The target is the WGR domain of a Pleurocapsales protein: MTTYNLHLWKSASWKKETRYYNCQLQQNLFGDWIIVRSWGAQSSKRGRTMEQVCDSYTSACSAFQGVAKRRIAREYQLVTKQEY

The starting binder is a nanobody: QVQLQESGGGLVQAGGSLRLSCAASGSTDSIDAMGWYRQAPGKEREQVAGINSDGKTAYADSVKGRFTISRDNDTVYLQMNSLKPEDTAVYYCAALVIISPSGLIYETYWGQGTQVTVSS

Computed backbone of the complex, before any changes:
């Protein structure tokens, strides 16, 4: 049994014009902290998904914050943000 | 580039079984891990089973003891037993391809999805 610390998971979604960007901080089934990013055109099913395995919760938080900072700098508009 | 093709979905009565298959083609030597995800209407996609390159498996708690993932070369299977209505979802095969020299960043390739419907 992998112990999930759901109260530490985070997610955020942004959009800009016709584009979307999602980022999730969560644990995979093996218990690793991961950052899952997906992006593309809102009207398309051909977006990309990338997963980064982080060596700690702290490094995952840093990566999540970096994604958010970059979206703001690129003038994306926050759509949703979920922190447990 | 990796292409994934799922099969084996369908309608089944609660308590029944289904076996999903997913065949990978293309640049399959670059695949590190494979897995199964599912998405029910109104819910986020969740991973239900995974199998790493070294053969280790992991399962979501909601399916442990009922689902078994296995891999034969570039084909991954999901044996689903003791199915419940709560298992109703579109099931997606995923392949994780290492895209960084450190092996810490993956691109995820998805199949088209196969519907599993479990009636009570």
């Amino acid at each position: 049994m992998t112990t999930y610390n759901l109260h530490l998971w985070k997610s955020a979604s942004w959009k800009k014009e016709t584009r979307y960007y999602n980022c999730q901080l969560q644990q995979n089934l093996f218990g690793d902290w991961i950052i899952v990013r997906s992006w593309g055109a809102q009207s398309s099913k051909r977006g990309r998904t990338m997963e980064q395995v982080c060596d700690s919760y702290t490094s995952a938080c840093s990566a999540f914050q970096g994604v958010a900072k970059r979206r703001i700098a690129r003038e994306y508009q926050l759509v949703t943000k979920q922190e447990y | 580039q990796v292409q994934l093709q799922e099969s084996g979905g369908g309608l089944v009565q609660a308590g029944g079984s289904l076996r999903l298959s997913c065949a990978a083609s293309g640049s399959t030597d670059s695949i590190d891990a494979m897995g199964w995800y599912r998405q029910a209407p109104g819910k986020e996609r969740e991973q239900v089973a995974g199998i790493n390159s070294d053969g280790k498996t992991a399962y979501a708690d909601s399916v442990k003891g009922r689902f078994t993932i296995s891999r034969d070369n570039d084909t991954v299977y999901l044996q689903m037993n003791s199915l419940k209505p709560e298992d109703t979802a579109v099931y997606y095969c995923a392949a994780l391809v290492i895209i960084s020299p450190s092996g810490l960043i993956y691109e995820t390739y998805w199949g088209q999805g196969t519907q599993v419907t479990v009636s009570s």

The site comprises a target strand running from R48 to V53, the loop residues C54 and D55 after it, and a second patch from Q24 to F30. The nanobody's third binding loop, CDR3, pairs with that strand: binder L104, Y106 and T108 make backbone hydrogen bonds with target V53, E51 and T49, respectively. CDR2 and framework Q47 rest against target L29 and F30.

Numbering is sequential along each chain rather than by an antibody scheme, and residues belong to the binder unless marked as the target's. Every structure and binding effect described here is a computational prediction, not a measurement.

What is the predicted binding outcome of T57R/L104R? An improvement. In CDR3, R104 keeps leucine's backbone pairing with target V53, adds another hydrogen bond to that backbone and forms a salt bridge with target D55. Position 57 in CDR2 only grazes target F30 before and after, so the new charge pair is the likelier cause, though this mutant cannot separate the replacements. Both are carried forward.

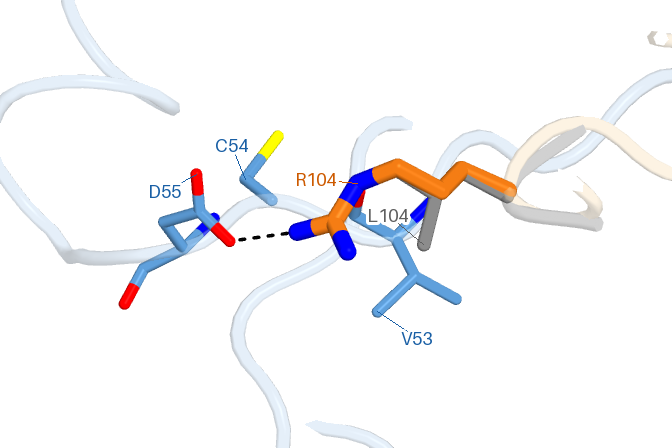
L104R beside target V53, C54 and D55, with the old side chain in gray, the new in orange and target residues in blue. Each close-up shows one of several predicted models, with close polar atoms joined by dashes; the text goes by what most predictions agree on, which may be fewer bonds.

Is N52W predicted to be favourable or unfavourable for binding? Strongly unfavourable, relative to the best design so far. Both side chains at this CDR2 position lie against target F30, but Y106 loses its contact with target V53. The bulky indole may disturb how the rest of the binder sits.

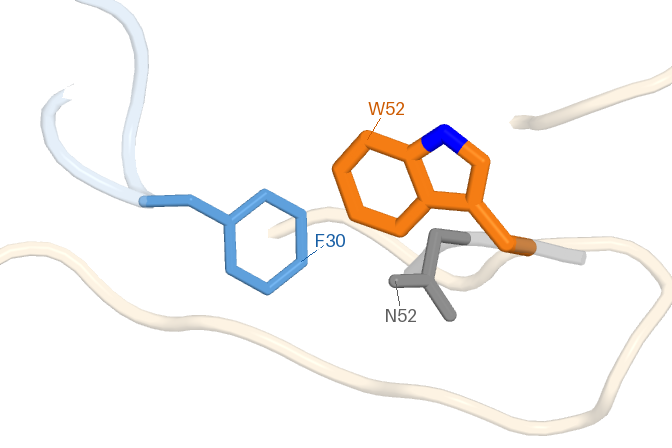
N52W beside target F30.

How is R104L/T108M expected to alter the way the binder recognises the target? Recognition worsens greatly. Returning to leucine removes the salt bridge with target D55 and the extra hydrogen bond to target V53. M108 keeps its hold on target T49 and reaches target E51, while framework W110 loses a hydrogen bond to target T49. The missing salt bridge is a plausible cause, although methionine may contribute.

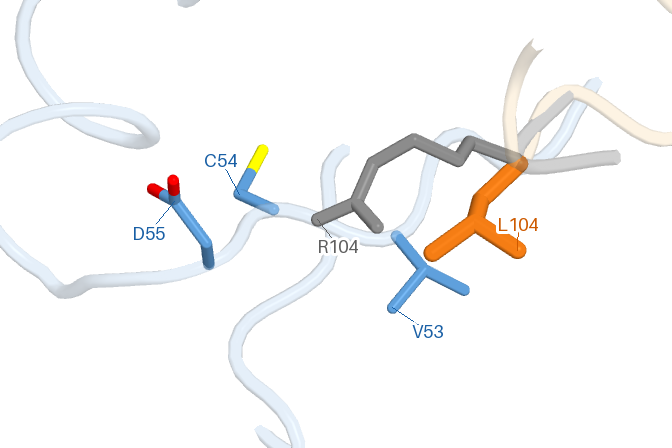
R104L beside target V53, C54 and D55.

Is the modelled interaction likely to be reinforced by I105V/E107D? No, likely undermined. Both CDR3 side chains get shorter, yet V105 touches target M50 as well as target Q52, and D107 retains the salt bridge with target R48. The losses lie elsewhere, between Y106 and target V53 and between W110 and target T49. Perhaps the loop must adjust to let the shorter residues reach.

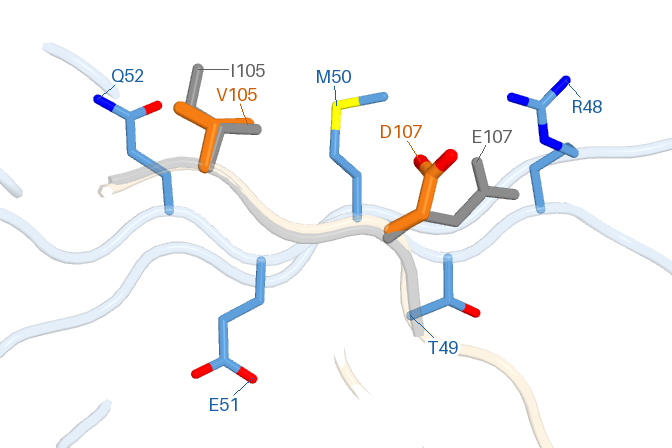
I105V/E107D along the target strand from R48 to Q52.

What is the computed binding outcome of S53K? A reduction. Neither serine nor lysine at this CDR2 position makes a lasting target contact, but neighbouring N52 comes away from target F30. The effect appears indirect, possibly through the shape of the loop.

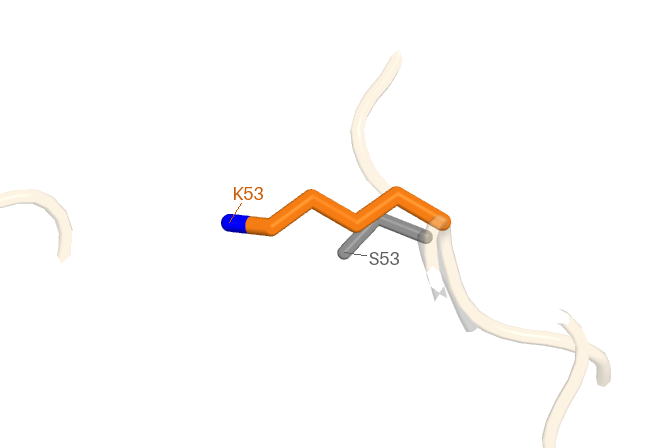
S53K, with no target residue near enough to be drawn.

Is Y106A expected to be favourable or unfavourable for binding? Very unfavourable, and the mutant cannot be placed reliably on the target. Tyrosine sits in the middle of the paired CDR3 stretch, bonding to the backbone of target E51 and leaning on target V53. Alanine could make the same backbone bond, which suggests that the pairing needs support from a substantial side chain.

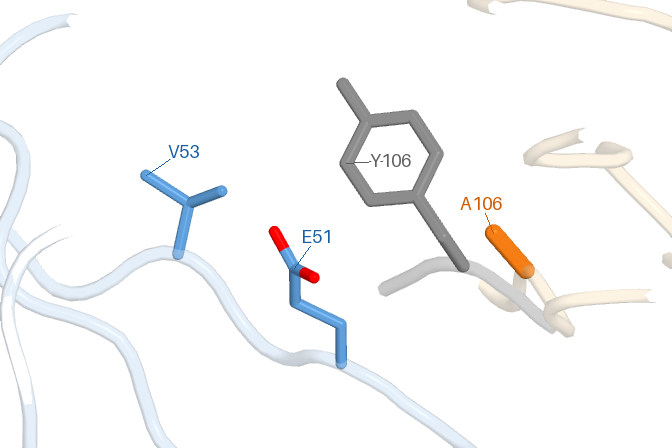
Y106A laid onto the earlier design's pose, beside target E51 and V53.

How does E107R alter predicted recognition of the target? Recognition worsens sharply. Glutamate forms a salt bridge with target R48, whereas arginine lies against that residue and brings two positive charges together. Trading attraction for repulsion is the natural explanation.

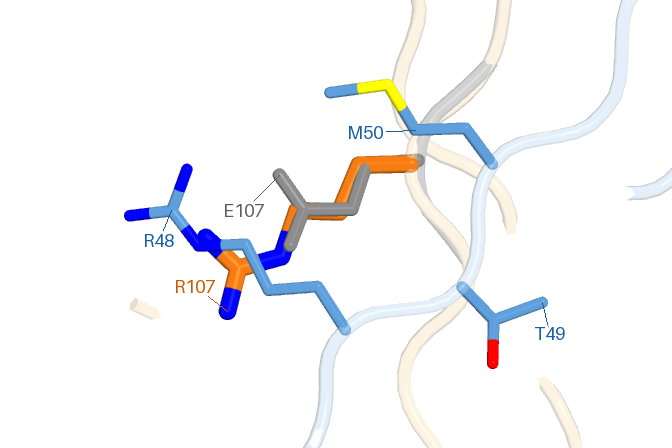
E107R beside target R48, T49 and M50.

Is G50Y/I99V likely to reinforce the computed interaction? No, it likely undermines it. In CDR2, tyrosine settles against target F30, which glycine only skimmed, but N52 loses its own contact with that ring. In CDR3, the smaller V99 hardly reaches target M50. Q47 gains a hydrogen bond to the backbone of target Q27 and E107 meets target M50, so added contacts alone do not make a better design.

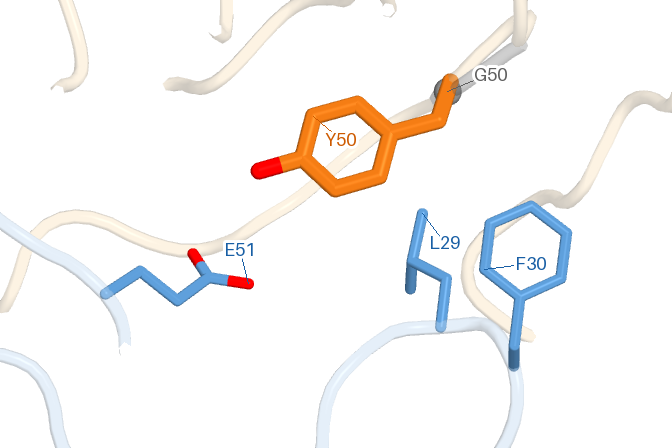
G50Y beside target L29, F30 and E51.

What binding outcome is predicted for Y106W/E107Y/T108K? A large reduction, with no dependable bound arrangement. The replacements enlarge the ring beside target V53, remove the acid paired with target R48 and put a long, charged side chain where threonine met target T49. Any of these could upset the strand pairing.

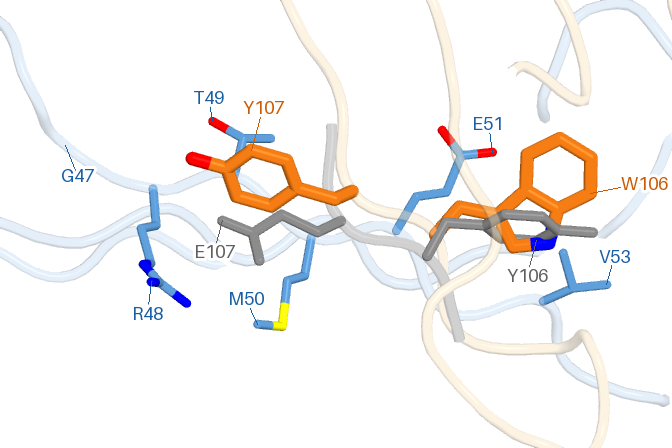
Y106W/E107Y with target G47 to E51 and V53.

Is I105L/Y106R favourable or unfavourable for predicted binding? Neither; it looks neutral. Leucine takes over isoleucine's contact with target Q52. R106 keeps the backbone bond and exchanges tyrosine's contact with target V53 for packing and a salt bridge with target E51. L96 also meets target E51 and E107 meets target M50, while W110 loses its bond to target T49. Gains and losses may cancel, and the mutant is not kept.

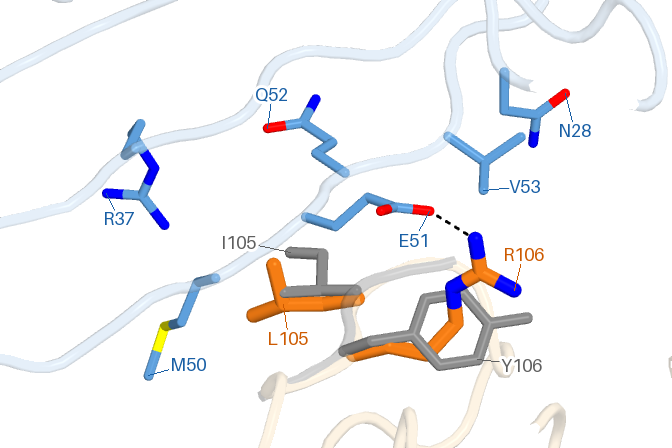
I105L/Y106R among target N28, R37 and M50 to V53.

How does I105L alone alter modelled recognition? Recognition improves. With its branch one carbon farther from the backbone, leucine touches both M50 and Q52 of the target, and E107 also gains contact with target M50. A better fit around the methionine seems to outweigh losing the bond from W110 to target T49. This also suggests that Y106R carries a cost in the previous mutant. I105L joins T57R/L104R in the best design so far.

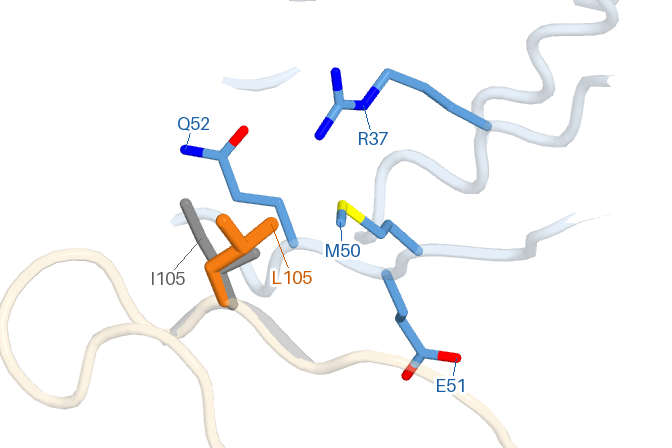
I105L beside target R37, M50, E51 and Q52.

Is the predicted interaction likely to be reinforced by T108V? No, likely left as is. Valine has nearly threonine's shape and preserves both the backbone bond and the packing with target T49, so the hydroxyl appears dispensable. W110 regains its bond to target T49 as E107 leaves target M50. Threonine stays.

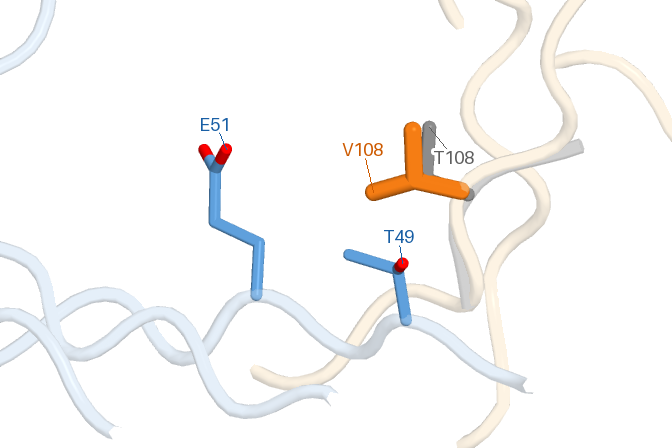
T108V beside target T49 and E51.

What is the expected binding outcome of N52L/R57F/I99Y? A large reduction. The binder shifts on the target: L52 leaves target F30 and only brushes target T2 and L29, F57 finds no steady partner, and Y99 loses isoleucine's contact with target M50. Hydrophobic side chains presumably help only where they fit, but no single replacement can be blamed.

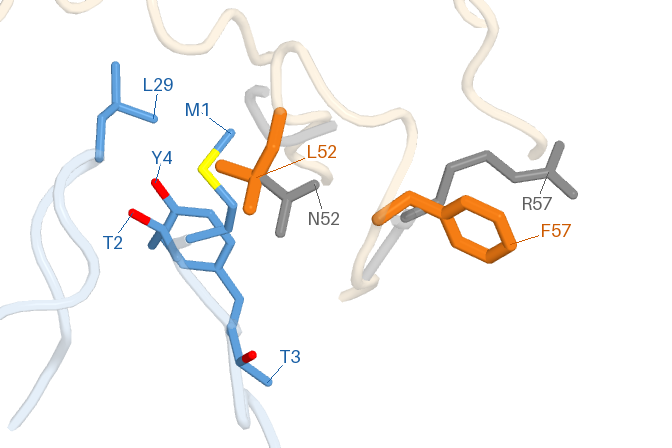
N52L/R57F near target M1 to Y4 and L29, with the old binder laid onto the new pose.

Is N52L/E107A computed to be favourable or unfavourable for binding? Strongly unfavourable. L52 rests on target F30 as asparagine did, but A107 gives up both the salt bridge with target R48 and the contact with target M50, and merely grazes target T49. Together with E107R, this points to a need for the acid, although N52L may share the cost.

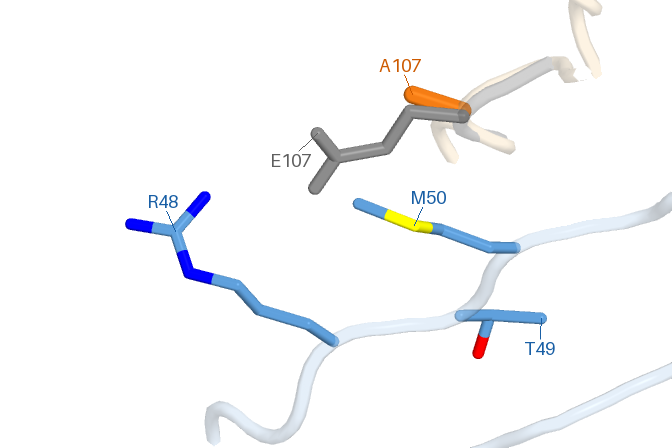
E107A beside target R48, T49 and M50.

How is D54G/T108I predicted to alter recognition? Recognition is essentially unchanged. Position 54 in CDR2 has no stable contact in either form. I108 maintains the interactions with target T49 and extends to target E51, while W110 recovers its bond to target T49 and E107 parts from target M50. Position 108 again seems tolerant of a branched hydrophobic residue, but the mutant is not adopted.

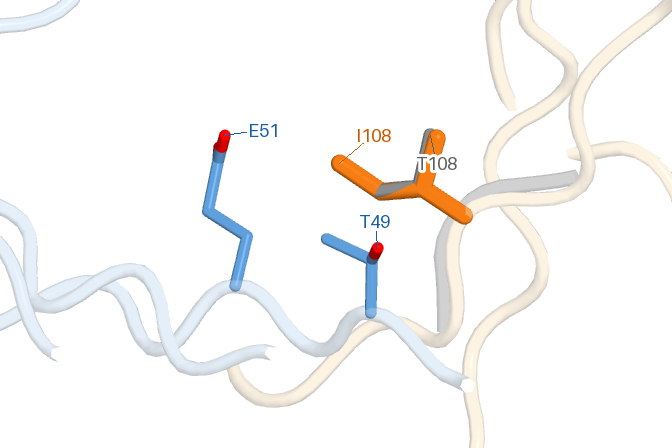
T108I beside target T49 and E51.

Is R104I likely to reinforce the modelled interaction? No, it likely undermines it severely. Isoleucine preserves both the backbone bond and the packing with target V53, but cannot form the salt bridge with target D55. E107 also slips off target M50, as it does in neutral mutants. This single replacement is the clearest evidence that the charge at 104 matters.

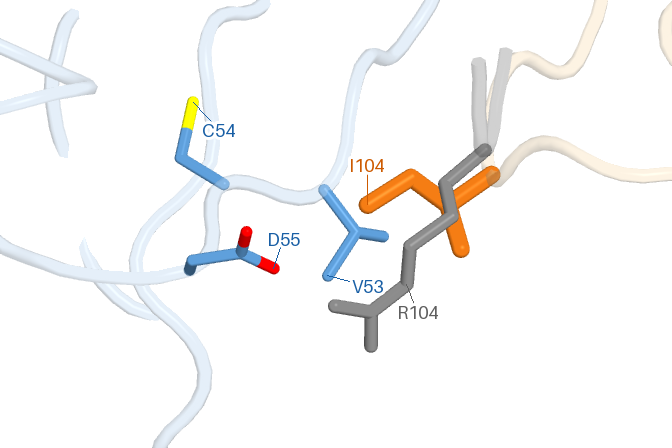
R104I beside target V53, C54 and D55.

What is the predicted binding outcome of A33I/A58G/T108I? An improvement. In CDR1, I33 reaches target F30, which alanine did not, while G58 in CDR2 retains only a light touch on target L29 and F30. I108 holds target T49 as threonine did. The framework engages further, with E44 hydrogen bonding to target Q24, and Q47 bonding to the backbone of target Q27 and resting on target N28. Meanwhile N52 leaves target F30 and E107 leaves target M50. Adding bulk at 33 while removing it at 58 may seat the binder better, but neither replacement is tested alone. All three enter the best design so far.

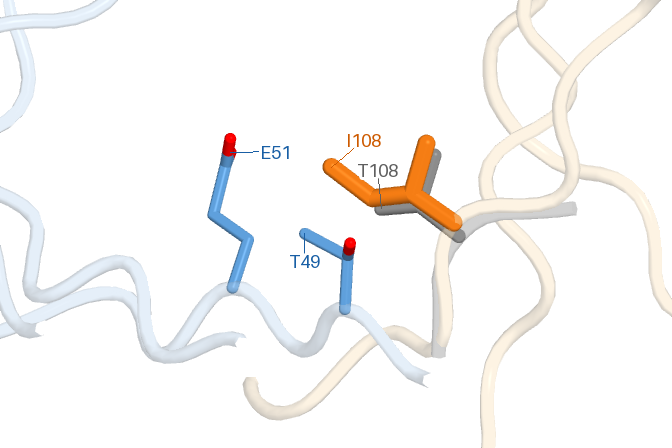
T108I, from A33I/A58G/T108I, beside target T49 and E51.

Is Y59R/Y106A expected to be favourable or unfavourable for binding? Highly unfavourable. Position 59 in CDR2 scarcely meets target L29 with either side chain. A106 keeps the backbone bond with target E51 but no longer covers target V53. Since Y106A is also damaging alone, it probably accounts for much of the loss.

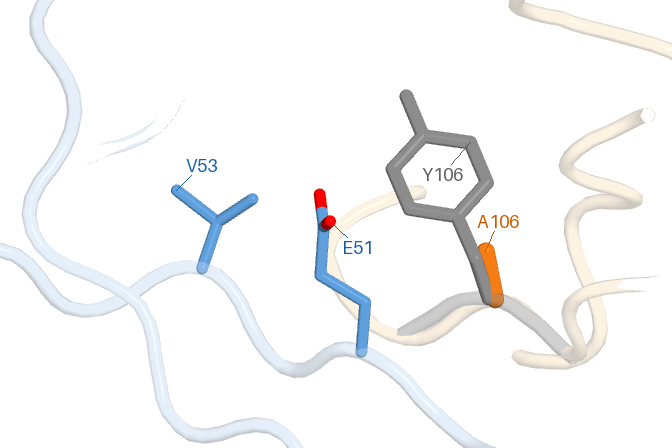
Y106A beside target E51 and V53.

How does I33R alter computed recognition of the target? Recognition stays about the same. Arginine still lies against target F30 and adds a salt bridge with target E51, and N52 returns to target F30. The cost of drawing charged groups out of water may offset the gain, though the contacts do not settle this. Isoleucine is retained.

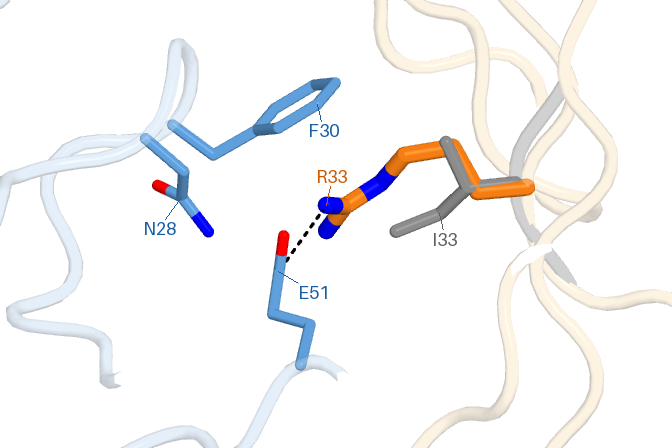
I33R beside target N28, F30 and E51.

The best design overall carries A33I/T57R/A58G/L104R/I105L/T108I, has a confidently modelled interface and is predicted to bind far better than the start: QVQLQESGGGLVQAGGSLRLSCAASGSTDSIDIMGWYRQAPGKEREQVAGINSDGKRGYADSVKGRFTISRDNDTVYLQMNSLKPEDTAVYYCAALVIISPSGRLYEIYWGQGTQVTVSS

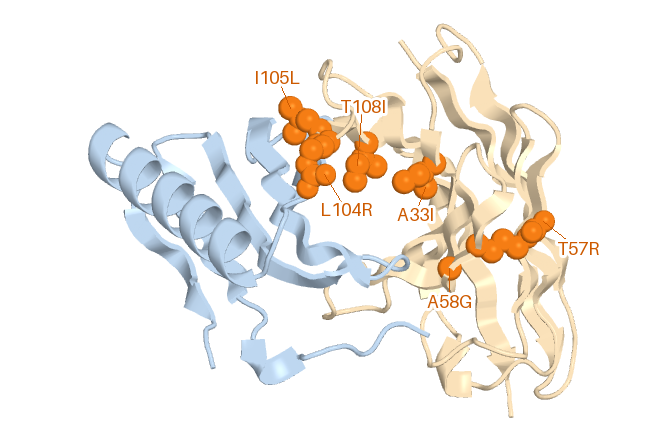
The whole final complex, with the target in pale blue, the binder in pale orange and side chains that differ from the start as orange spheres.

The predictions favour a binder whose CDR3 pairs with the backbone of target T49, E51 and V53, with a complementary charge near each end: arginine at 104 for target D55 and glutamate at 107 for target R48. Between them, they prefer leucine at 105 beside target Q52 and tyrosine at 106 over target V53, with I99 on target M50. Position 108 accepts threonine, valine or isoleucine. At the second patch, the favoured design covers target F30 with K56 and a side chain at 33, either isoleucine or arginine, while framework E44 and Q47 supply hydrogen bonds.

The predictions argue against an uncharged aliphatic residue at 104, removing or reversing the charge at 107, and trimming 106 to alanine. They also disfavour tryptophan at 52 and lysine at 53, and give no support to leucine at 52 or to replacing I99, although those last changes appear only alongside others.